# Nanobody mutations at the surface of a zeta toxin domain

The target was a zeta toxin domain-containing protein from a Latescibacteria bacterium.

Target sequence: MNRLILTVGLPLSGKTTWALEQGWPIVNPDSIRLALHGMPYKQVAEPFVWAIAKCMVRALFLAGHGVVILDATNVTKKRRDDWESDHWQREARVFRATKEECLQRAAAIGRDDLFSMIERMAEAWDFDGADDFPDGSAG

Starting nanobody, numbered sequentially rather than by an antibody scheme: QVQLQESGGGLVQPGGSLRLSCAASGSIMSNMVVGWYRQAPGKQRELVAAISDNGNEGYADSVKGRFTISRDNAKNTVYLQMNSLKPEDTAVYYCTALDVDELELYWGQGTQVTVSS

Modelled complex:
């Protein structure tokens, strides 16, 4: 069974560090943005960025990988539901670093520019493992 | 076989409007990400508008506020409403659709838009 692991967590919650330690392929929208247009963000391209992410996940399973990590914040159910597919079973890896911890980490590395994003994503957080993943595949 | 057919191009004066259509046959476009590219002679292709399968819209800065992309799933068609047209909007406009399930990117043949006095 093909396993797609969605990371769920605030910016600076440890998602990417964890992903890099696993040895499985990682799909990360920031890498796609860099490859596609060379900028951190280009609004017109966003529909294609996410579609390309799905294409990459699909292709990695076709190439014979059994596990793929989607390294993104995935804090809203709408985003997580967009990843439902007959081609894989979704799983969640949840990073529960608090808003306060993530803000402290941002300050410690001089990334005060992340404060508003961390606040906004903490406010938007709606993860409920039972409702999102009724088969118990949330971690 | 999936085919995309653009229509609605033509000659228009500066300040005018055109509505481009992209109709699909051979597959359901509602599950695809659809984009409008344009290419002027001697220039690289430019993505000017895109719409996701769940309705999220994107616009290039050069057209934001003037162009609107929309989807009519009942007609299996995507539209580009182009208002306040400028001479620099002159190009061939191509519809594209990305099908994630088939790993296919489809292109139309293009429709010419000319903005001139």

All structures and effects described here were computed, not measured, and may not reflect real binding.

## 1. Candidate G58Y/V100L

In the binder, Gly58 of CDR2 grazed target Gln43, Val44 and Pro47, while Val100 of CDR3 packed against target Ala51, Lys54 and Cys55. The binder bearing G58Y/V100L was predicted to stick far worse than the starting design, which remained the running best. No reliable binding pose emerged. Either larger side chain may have crowded the interface.

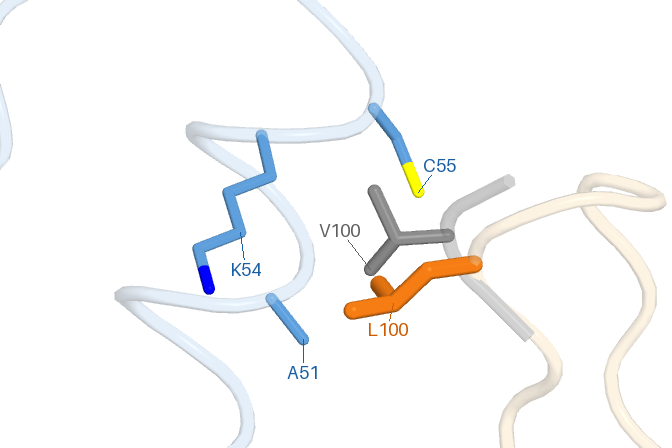
V100L beside target Ala51, Lys54 and Cys55, with the old side chain gray, the new one orange and target residues blue. Each close-up shows one of several predicted models, with close polar atoms joined by dashes; the text counts only contacts that most of the models share.

## 2. Candidate G58W/L103Y

Binder Gly58 was mutated again, together with CDR3 Leu103, which lay against target Cys55 and Arg58. The G58W/L103Y substitutions sharply reduced predicted affinity. The binder could not be placed with confidence. Both unplaced candidates had an aromatic ring replacing Gly58, suggesting limited room there, although neither isolated that change.

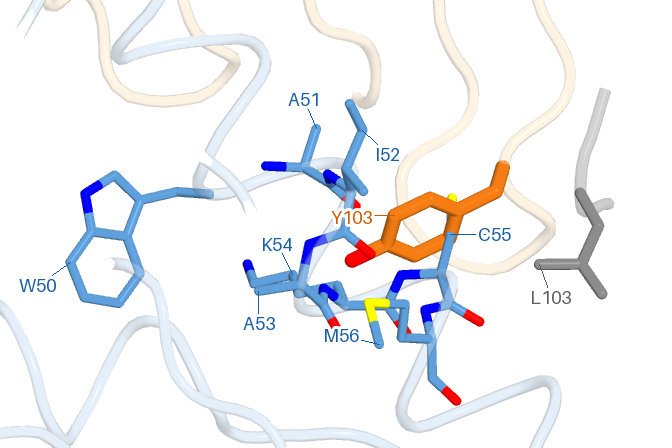
L103Y laid onto the earlier design's pose, near target Ala51, Lys54 and Cys55.

## 3. Candidate D53G/D101E

Binder Asp53 in CDR2 brushed target Lys54, and Asp101 in CDR3 only just reached target Arg58 and His87. With D53G/D101E, modelled binding held steady, and the running best was retained. Gly53 made no stable contact. The longer Glu101 formed a salt bridge and a backbone hydrogen bond with Arg58, and hydrogen-bonded to His87. Binder Leu103 lost its packing on Arg58, however, so gains and losses may have cancelled.

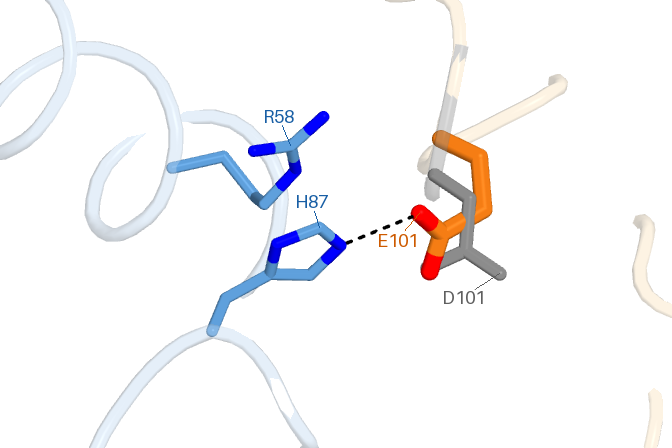
D101E with target Arg58 and His87.

## 4. Candidate L98D/D101G

Binder Leu98 in CDR3 rested on target Phe48, Ala51 and Cys55, while Asp101 lay loosely by target Arg58 and His87. For predicted binding, L98D/D101G was strongly detrimental. Asp98 retained only Phe48, and Gly101 skimmed Cys55. Binder Val33, Glu57 and Val100 also lost contacts, though Asn54 gained packing on target Asp82. Burying a carboxylate against a nonpolar patch was probably costly, and glycine may have loosened the loop.

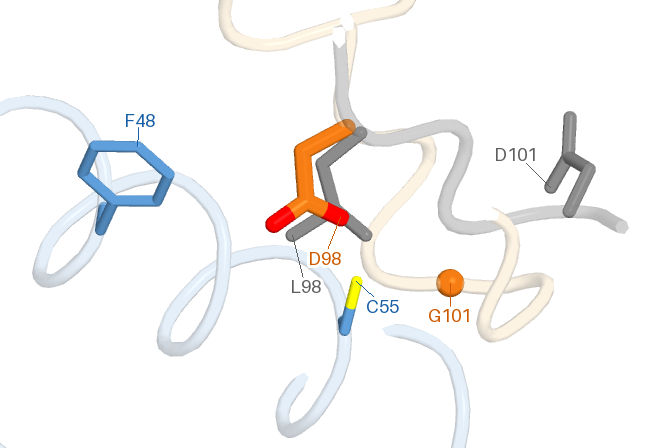
L98D/D101G near target Phe48 and Cys55, with the old binder laid onto the new pose.

## 5. Candidate G35F/S52I

Binder Gly35 in CDR1 and Ser52 in CDR2 lightly touched target Phe48 and Pro47, respectively. The binder bearing G35F/S52I was expected to stick far worse than the running best. It had no dependable pose. Light contact evidently need not mean spare room, since either bulky replacement could have obstructed the target helix.

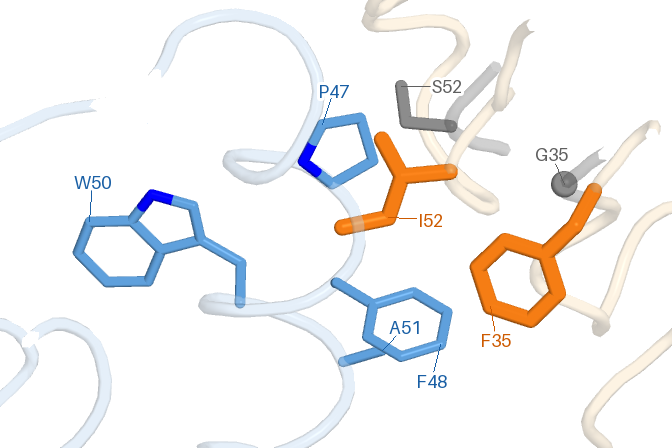
G35F/S52I near target Pro47, Phe48, Trp50 and Ala51.

## 6. Candidate D101E/L103I

Binder Asp101 sat at the fringe of target Arg58 and His87, and Leu103 packed against target Cys55 and Arg58. The D101E/L103I substitutions enhanced predicted affinity, and this candidate became the running best. Glu101 hydrogen-bonded to His87, while Ile103 kept leucine's contacts and added target Ala59. Longer polar reach and a better nonpolar fit may both have helped, but their contributions were not separated.

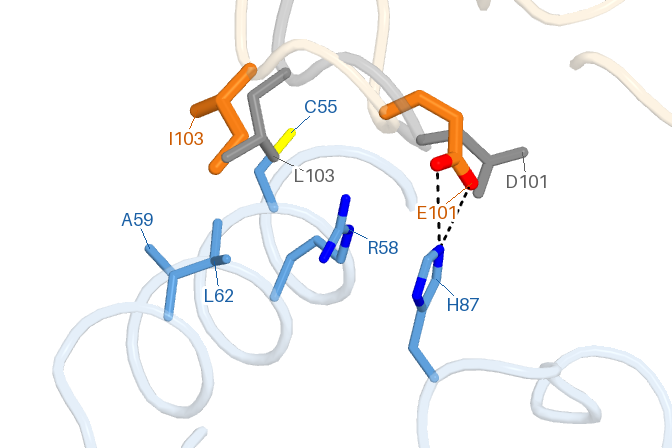
D101E/L103I with target Cys55, Arg58, Ala59, Leu62 and His87.

## 7. Candidate V33L

Binder Val33 in CDR1 nestled against target Pro47, Phe48 and Ala51. With V33L, modelled binding dropped steeply. No credible pose remained. Because leucine is also hydrophobic, its extra length and different branching were the likely problem.

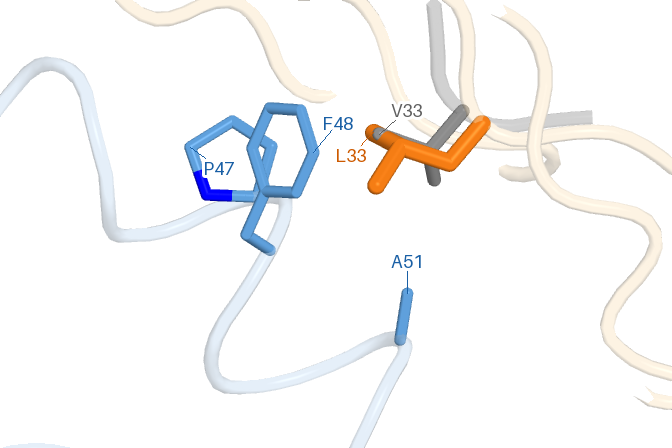
V33L beside target Pro47, Phe48 and Ala51.

## 8. Candidate N54M/D99W

Binder Asn54 in CDR2 hydrogen-bonded to target Asp82, and Asp99 in CDR3 grazed target Cys55. In the prediction, N54M/D99W was highly detrimental to binding. Met54 lay against Asp82 without the hydrogen bond, and Trp99 found no steady partner. The pair apparently surrendered a polar interaction while adding bulk that the target did not use.

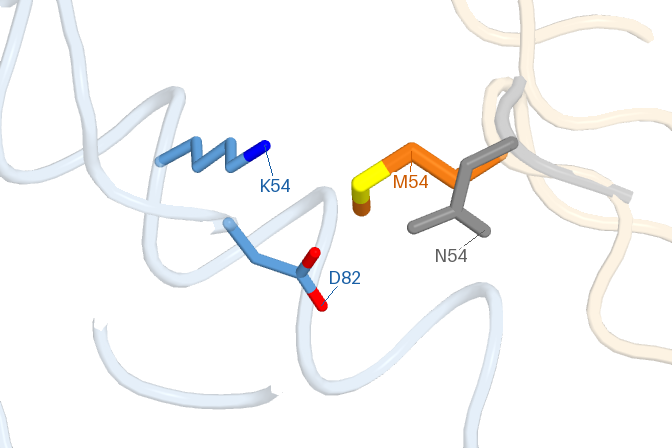
N54M near target Lys54 and Asp82.

## 9. Candidate N54M/E101Y

Binder Asn54 and Glu101 formed hydrogen bonds to target Asp82 and His87, respectively. The binder bearing N54M/E101Y was predicted to stick worse than the running best. Met54 and Tyr101 packed against the same partners, but both bonds disappeared. Packing alone seemed a poor replacement at these polar sites.

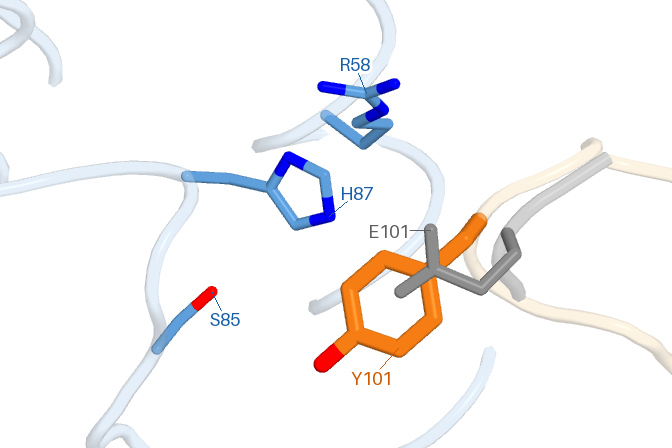
E101Y near target Arg58, Ser85 and His87.

## 10. Candidate G35Q/I103R

Binder Gly35 was in slight contact with target Phe48, while Ile103 covered target Cys55, Arg58 and Ala59. The G35Q/I103R substitutions greatly reduced computed affinity. Gln35 packed on Phe48, but binder Val33, Ala50 and framework Leu47 all lost that ring. Arg103 kept only Cys55 and brought positive charge close to Arg58. Disrupted packing and repulsion were both plausible causes.

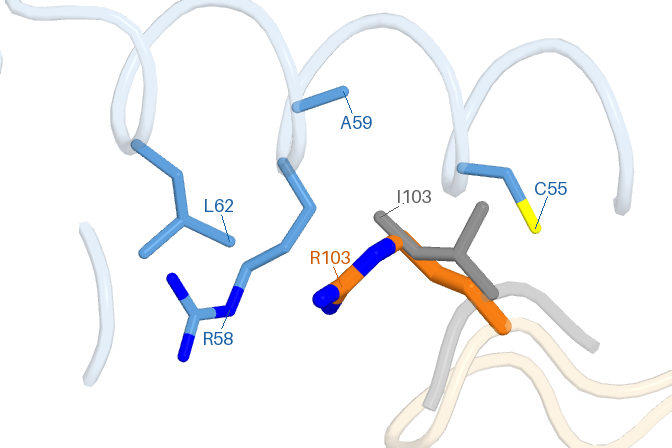
I103R with target Cys55, Arg58, Ala59 and Leu62.

## 11. Candidate V33W

This mutation returned to binder Val33, which contacted target Pro47, Phe48 and Ala51. With V33W, modelled binding fell sharply. As with leucine, the pose became uncertain, reinforcing the inference that this site could not accommodate a larger side chain.

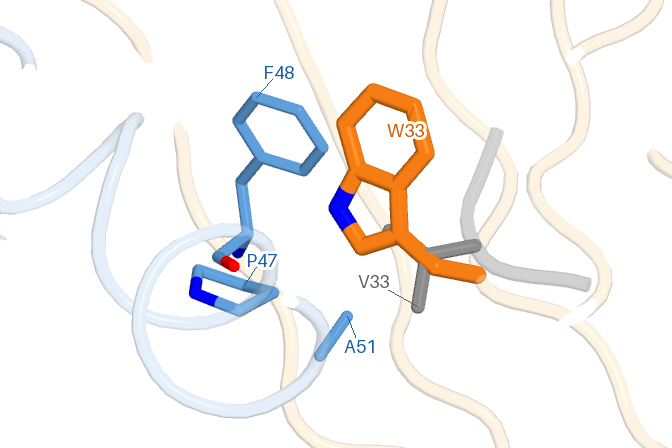
V33W beside target Pro47, Phe48 and Ala51.

## 12. Candidate V34W/N54R

Binder Val34 in CDR1 scarcely met target Phe48, and Asn54 hydrogen-bonded to target Asp82. For expected binding, V34W/N54R was strongly detrimental. Arg54 formed a salt bridge with Asp82 but approached the like charge of target Lys54, and binder Ser52 gained packing on target Pro47. Trp34 still hardly touched Phe48. Repulsion may have offset the bridge, or tryptophan may have strained the nanobody's fold.

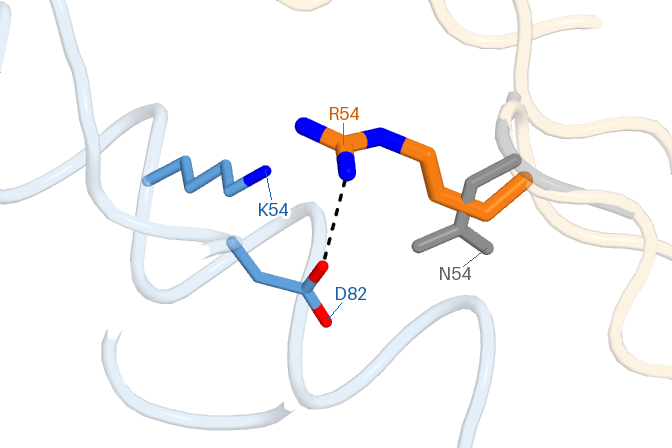
N54R with target Lys54 and Asp82.

## 13. Candidate V33T

Binder Val33, lying against target Pro47, Phe48 and Ala51, was changed to threonine. The binder bearing V33T was predicted to stick better than the running best and took its place. Thr33 preserved those contacts, and binder Leu98 now also reached target Ile52. Threonine has nearly valine's branched shape and may have let the surfaces settle closer. The contacts showed no specific role for its hydroxyl.

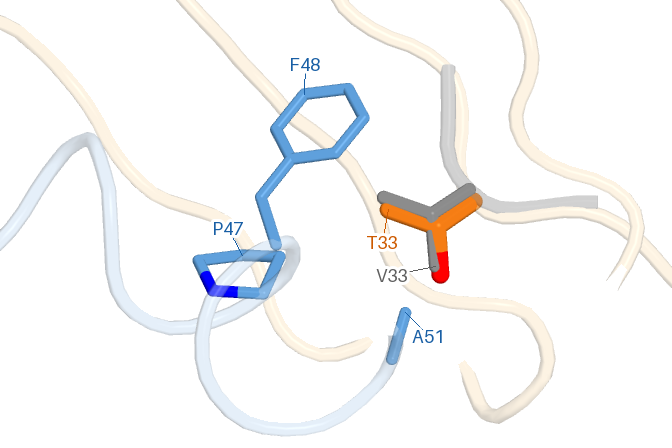
V33T beside target Pro47, Phe48 and Ala51.

## 14. Candidate T33L/N56I

Binder Thr33 packed against target Pro47, Phe48 and Ala51, while Asn56 in CDR2 brushed target Pro47 and Lys78. The T33L/N56I substitutions greatly reduced predicted affinity. No trustworthy pose was found. Leu33 alone had already had this effect, so little could be concluded about Ile56.

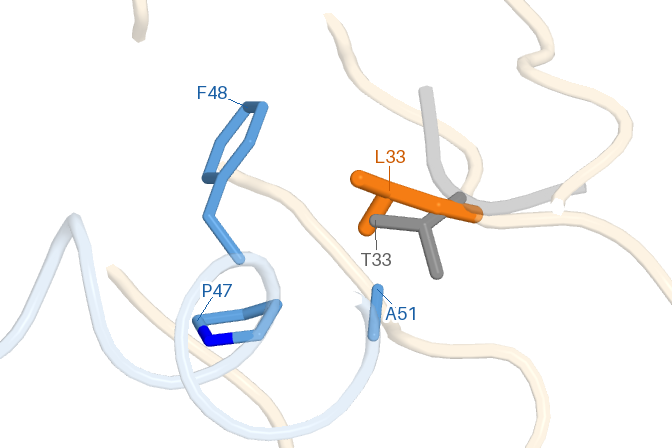
T33L beside target Pro47, Phe48 and Ala51.

## 15. Candidate E57D

Binder Glu57 in CDR2 made a backbone hydrogen bond with target Gln43. With E57D, modelled binding was essentially unchanged, and the running best kept Glu57. Asp57 preserved the bond, presumably because a main-chain interaction depends little on side-chain length.

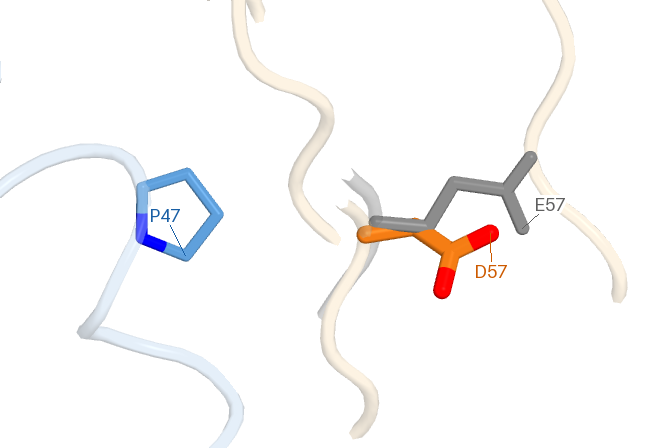
E57D near target Pro47.

## 16. Candidate N54A/G58D

Binder Asn54 hydrogen-bonded to target Asp82, and Gly58 skimmed target Gln43, Val44 and Pro47. As far as predicted binding went, N54A/G58D was detrimental. Ala54 hardly reached Asp82. Asp58 packed against glycine's former neighbours and hydrogen-bonded to Gln43, while binder Ala60, Lys64 and Thr96 gained contacts. However, binder Glu57 and Tyr59 lost their backbone bonds to Gln43. The new contacts apparently did not repay the loss of the original hydrogen bonds.

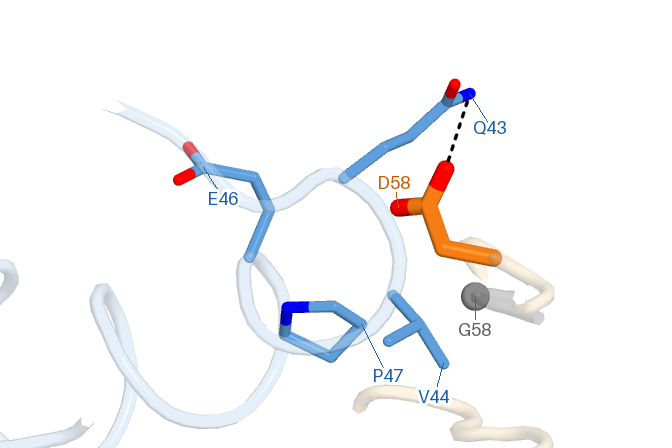
G58D with target Gln43, Val44, Glu46 and Pro47.

## 17. Candidate T33P/S52L

Binder Thr33 lay against target Pro47, Phe48 and Ala51, and Ser52 by now also packed on Pro47. The binder bearing T33P/S52L was expected to stick far worse than the running best. Its placement was unreliable. Proline may have distorted the CDR1 backbone, or leucine may have crowded Pro47.

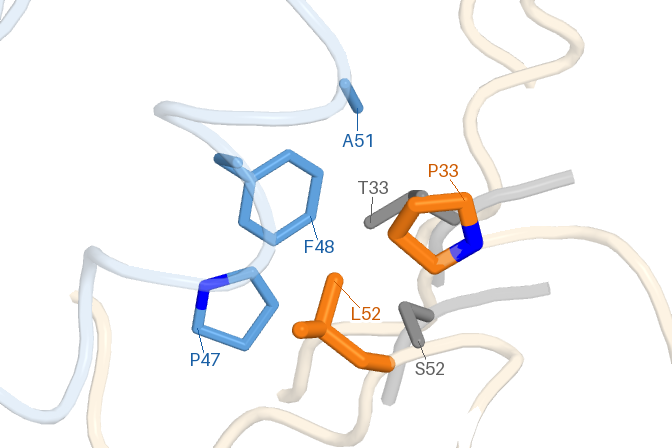
T33P/S52L near target Pro47, Phe48 and Ala51.

## 18. Candidate T33V/V100I

Binder Thr33 contacted target Pro47, Phe48 and Ala51, and Val100 contacted target Ala51, Lys54 and Cys55. The T33V/V100I substitutions reduced predicted affinity. Both positions kept their partners, but binder Leu98 lost target Ile52. Since this undid the gain seen with V33T alone, the reversion probably contributed, leaving the effect of Ile100 uncertain.

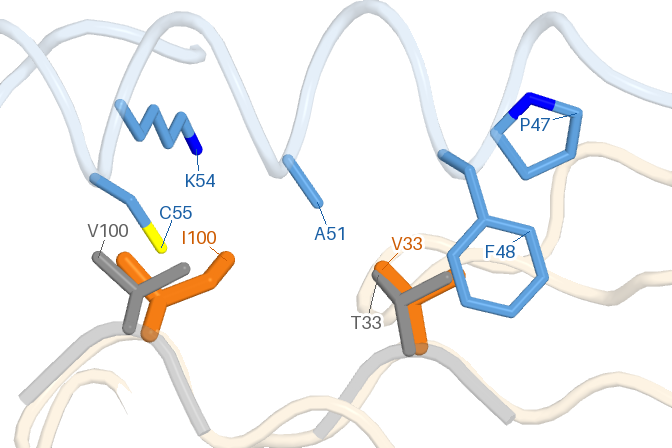
T33V/V100I with target Pro47, Phe48, Ala51, Lys54 and Cys55.

## The final design and what the target favored

The best design overall was candidate 13, carrying V33T/D101E/L103I. It had a confidently modelled interface and was predicted to bind far better than the starting nanobody.

Final sequence: QVQLQESGGGLVQPGGSLRLSCAASGSIMSNMTVGWYRQAPGKQRELVAAISDNGNEGYADSVKGRFTISRDNAKNTVYLQMNSLKPEDTAVYYCTALDVEEIELYWGQGTQVTVSS

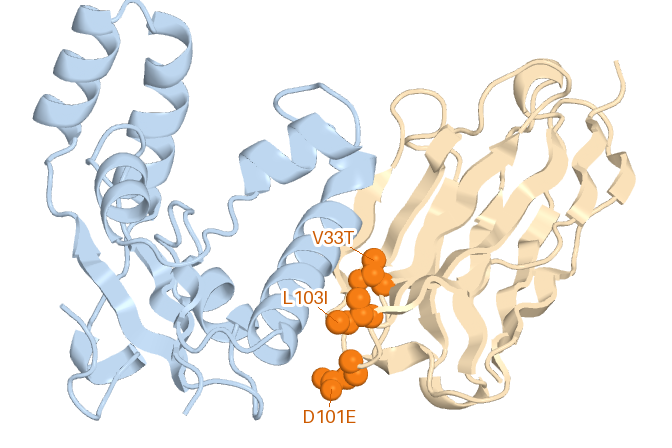
The final complex, with the target pale blue, the binder pale orange and side chains that differ from the start as orange spheres.

The predictions favored close, largely nonpolar packing along the target's helical surface from Val44 to Ala59. Binder Leu47, Ala50, Thr33 and Leu98 surrounded target Phe48, while Leu98, Val100 and Ile103 covered target Cys55. Binder position 33 gave the clearest lesson: it favored a small, branched side chain, with threonine ahead of valine and neither leucine nor tryptophan tolerated. Aliphatic residues suited positions 98, 100 and 103, whereas candidates with a charge at 98 or 103 fared much worse.

Around this core, the predictions favored keeping hydrogen bonds from binder Asn54 to target Asp82, from Glu101 to target His87, and through the backbone between binder positions 57 and 59 and target Gln43. Glutamate and aspartate served equally at position 57.

On the evidence of paired mutations, the predictions also argued against enlarging binder Gly35, Ser52 or Gly58, placing arginine near target Lys54 or Arg58, and trading hydrogen bonds for bulk. They favored small adjustments of shape that preserved the existing fit.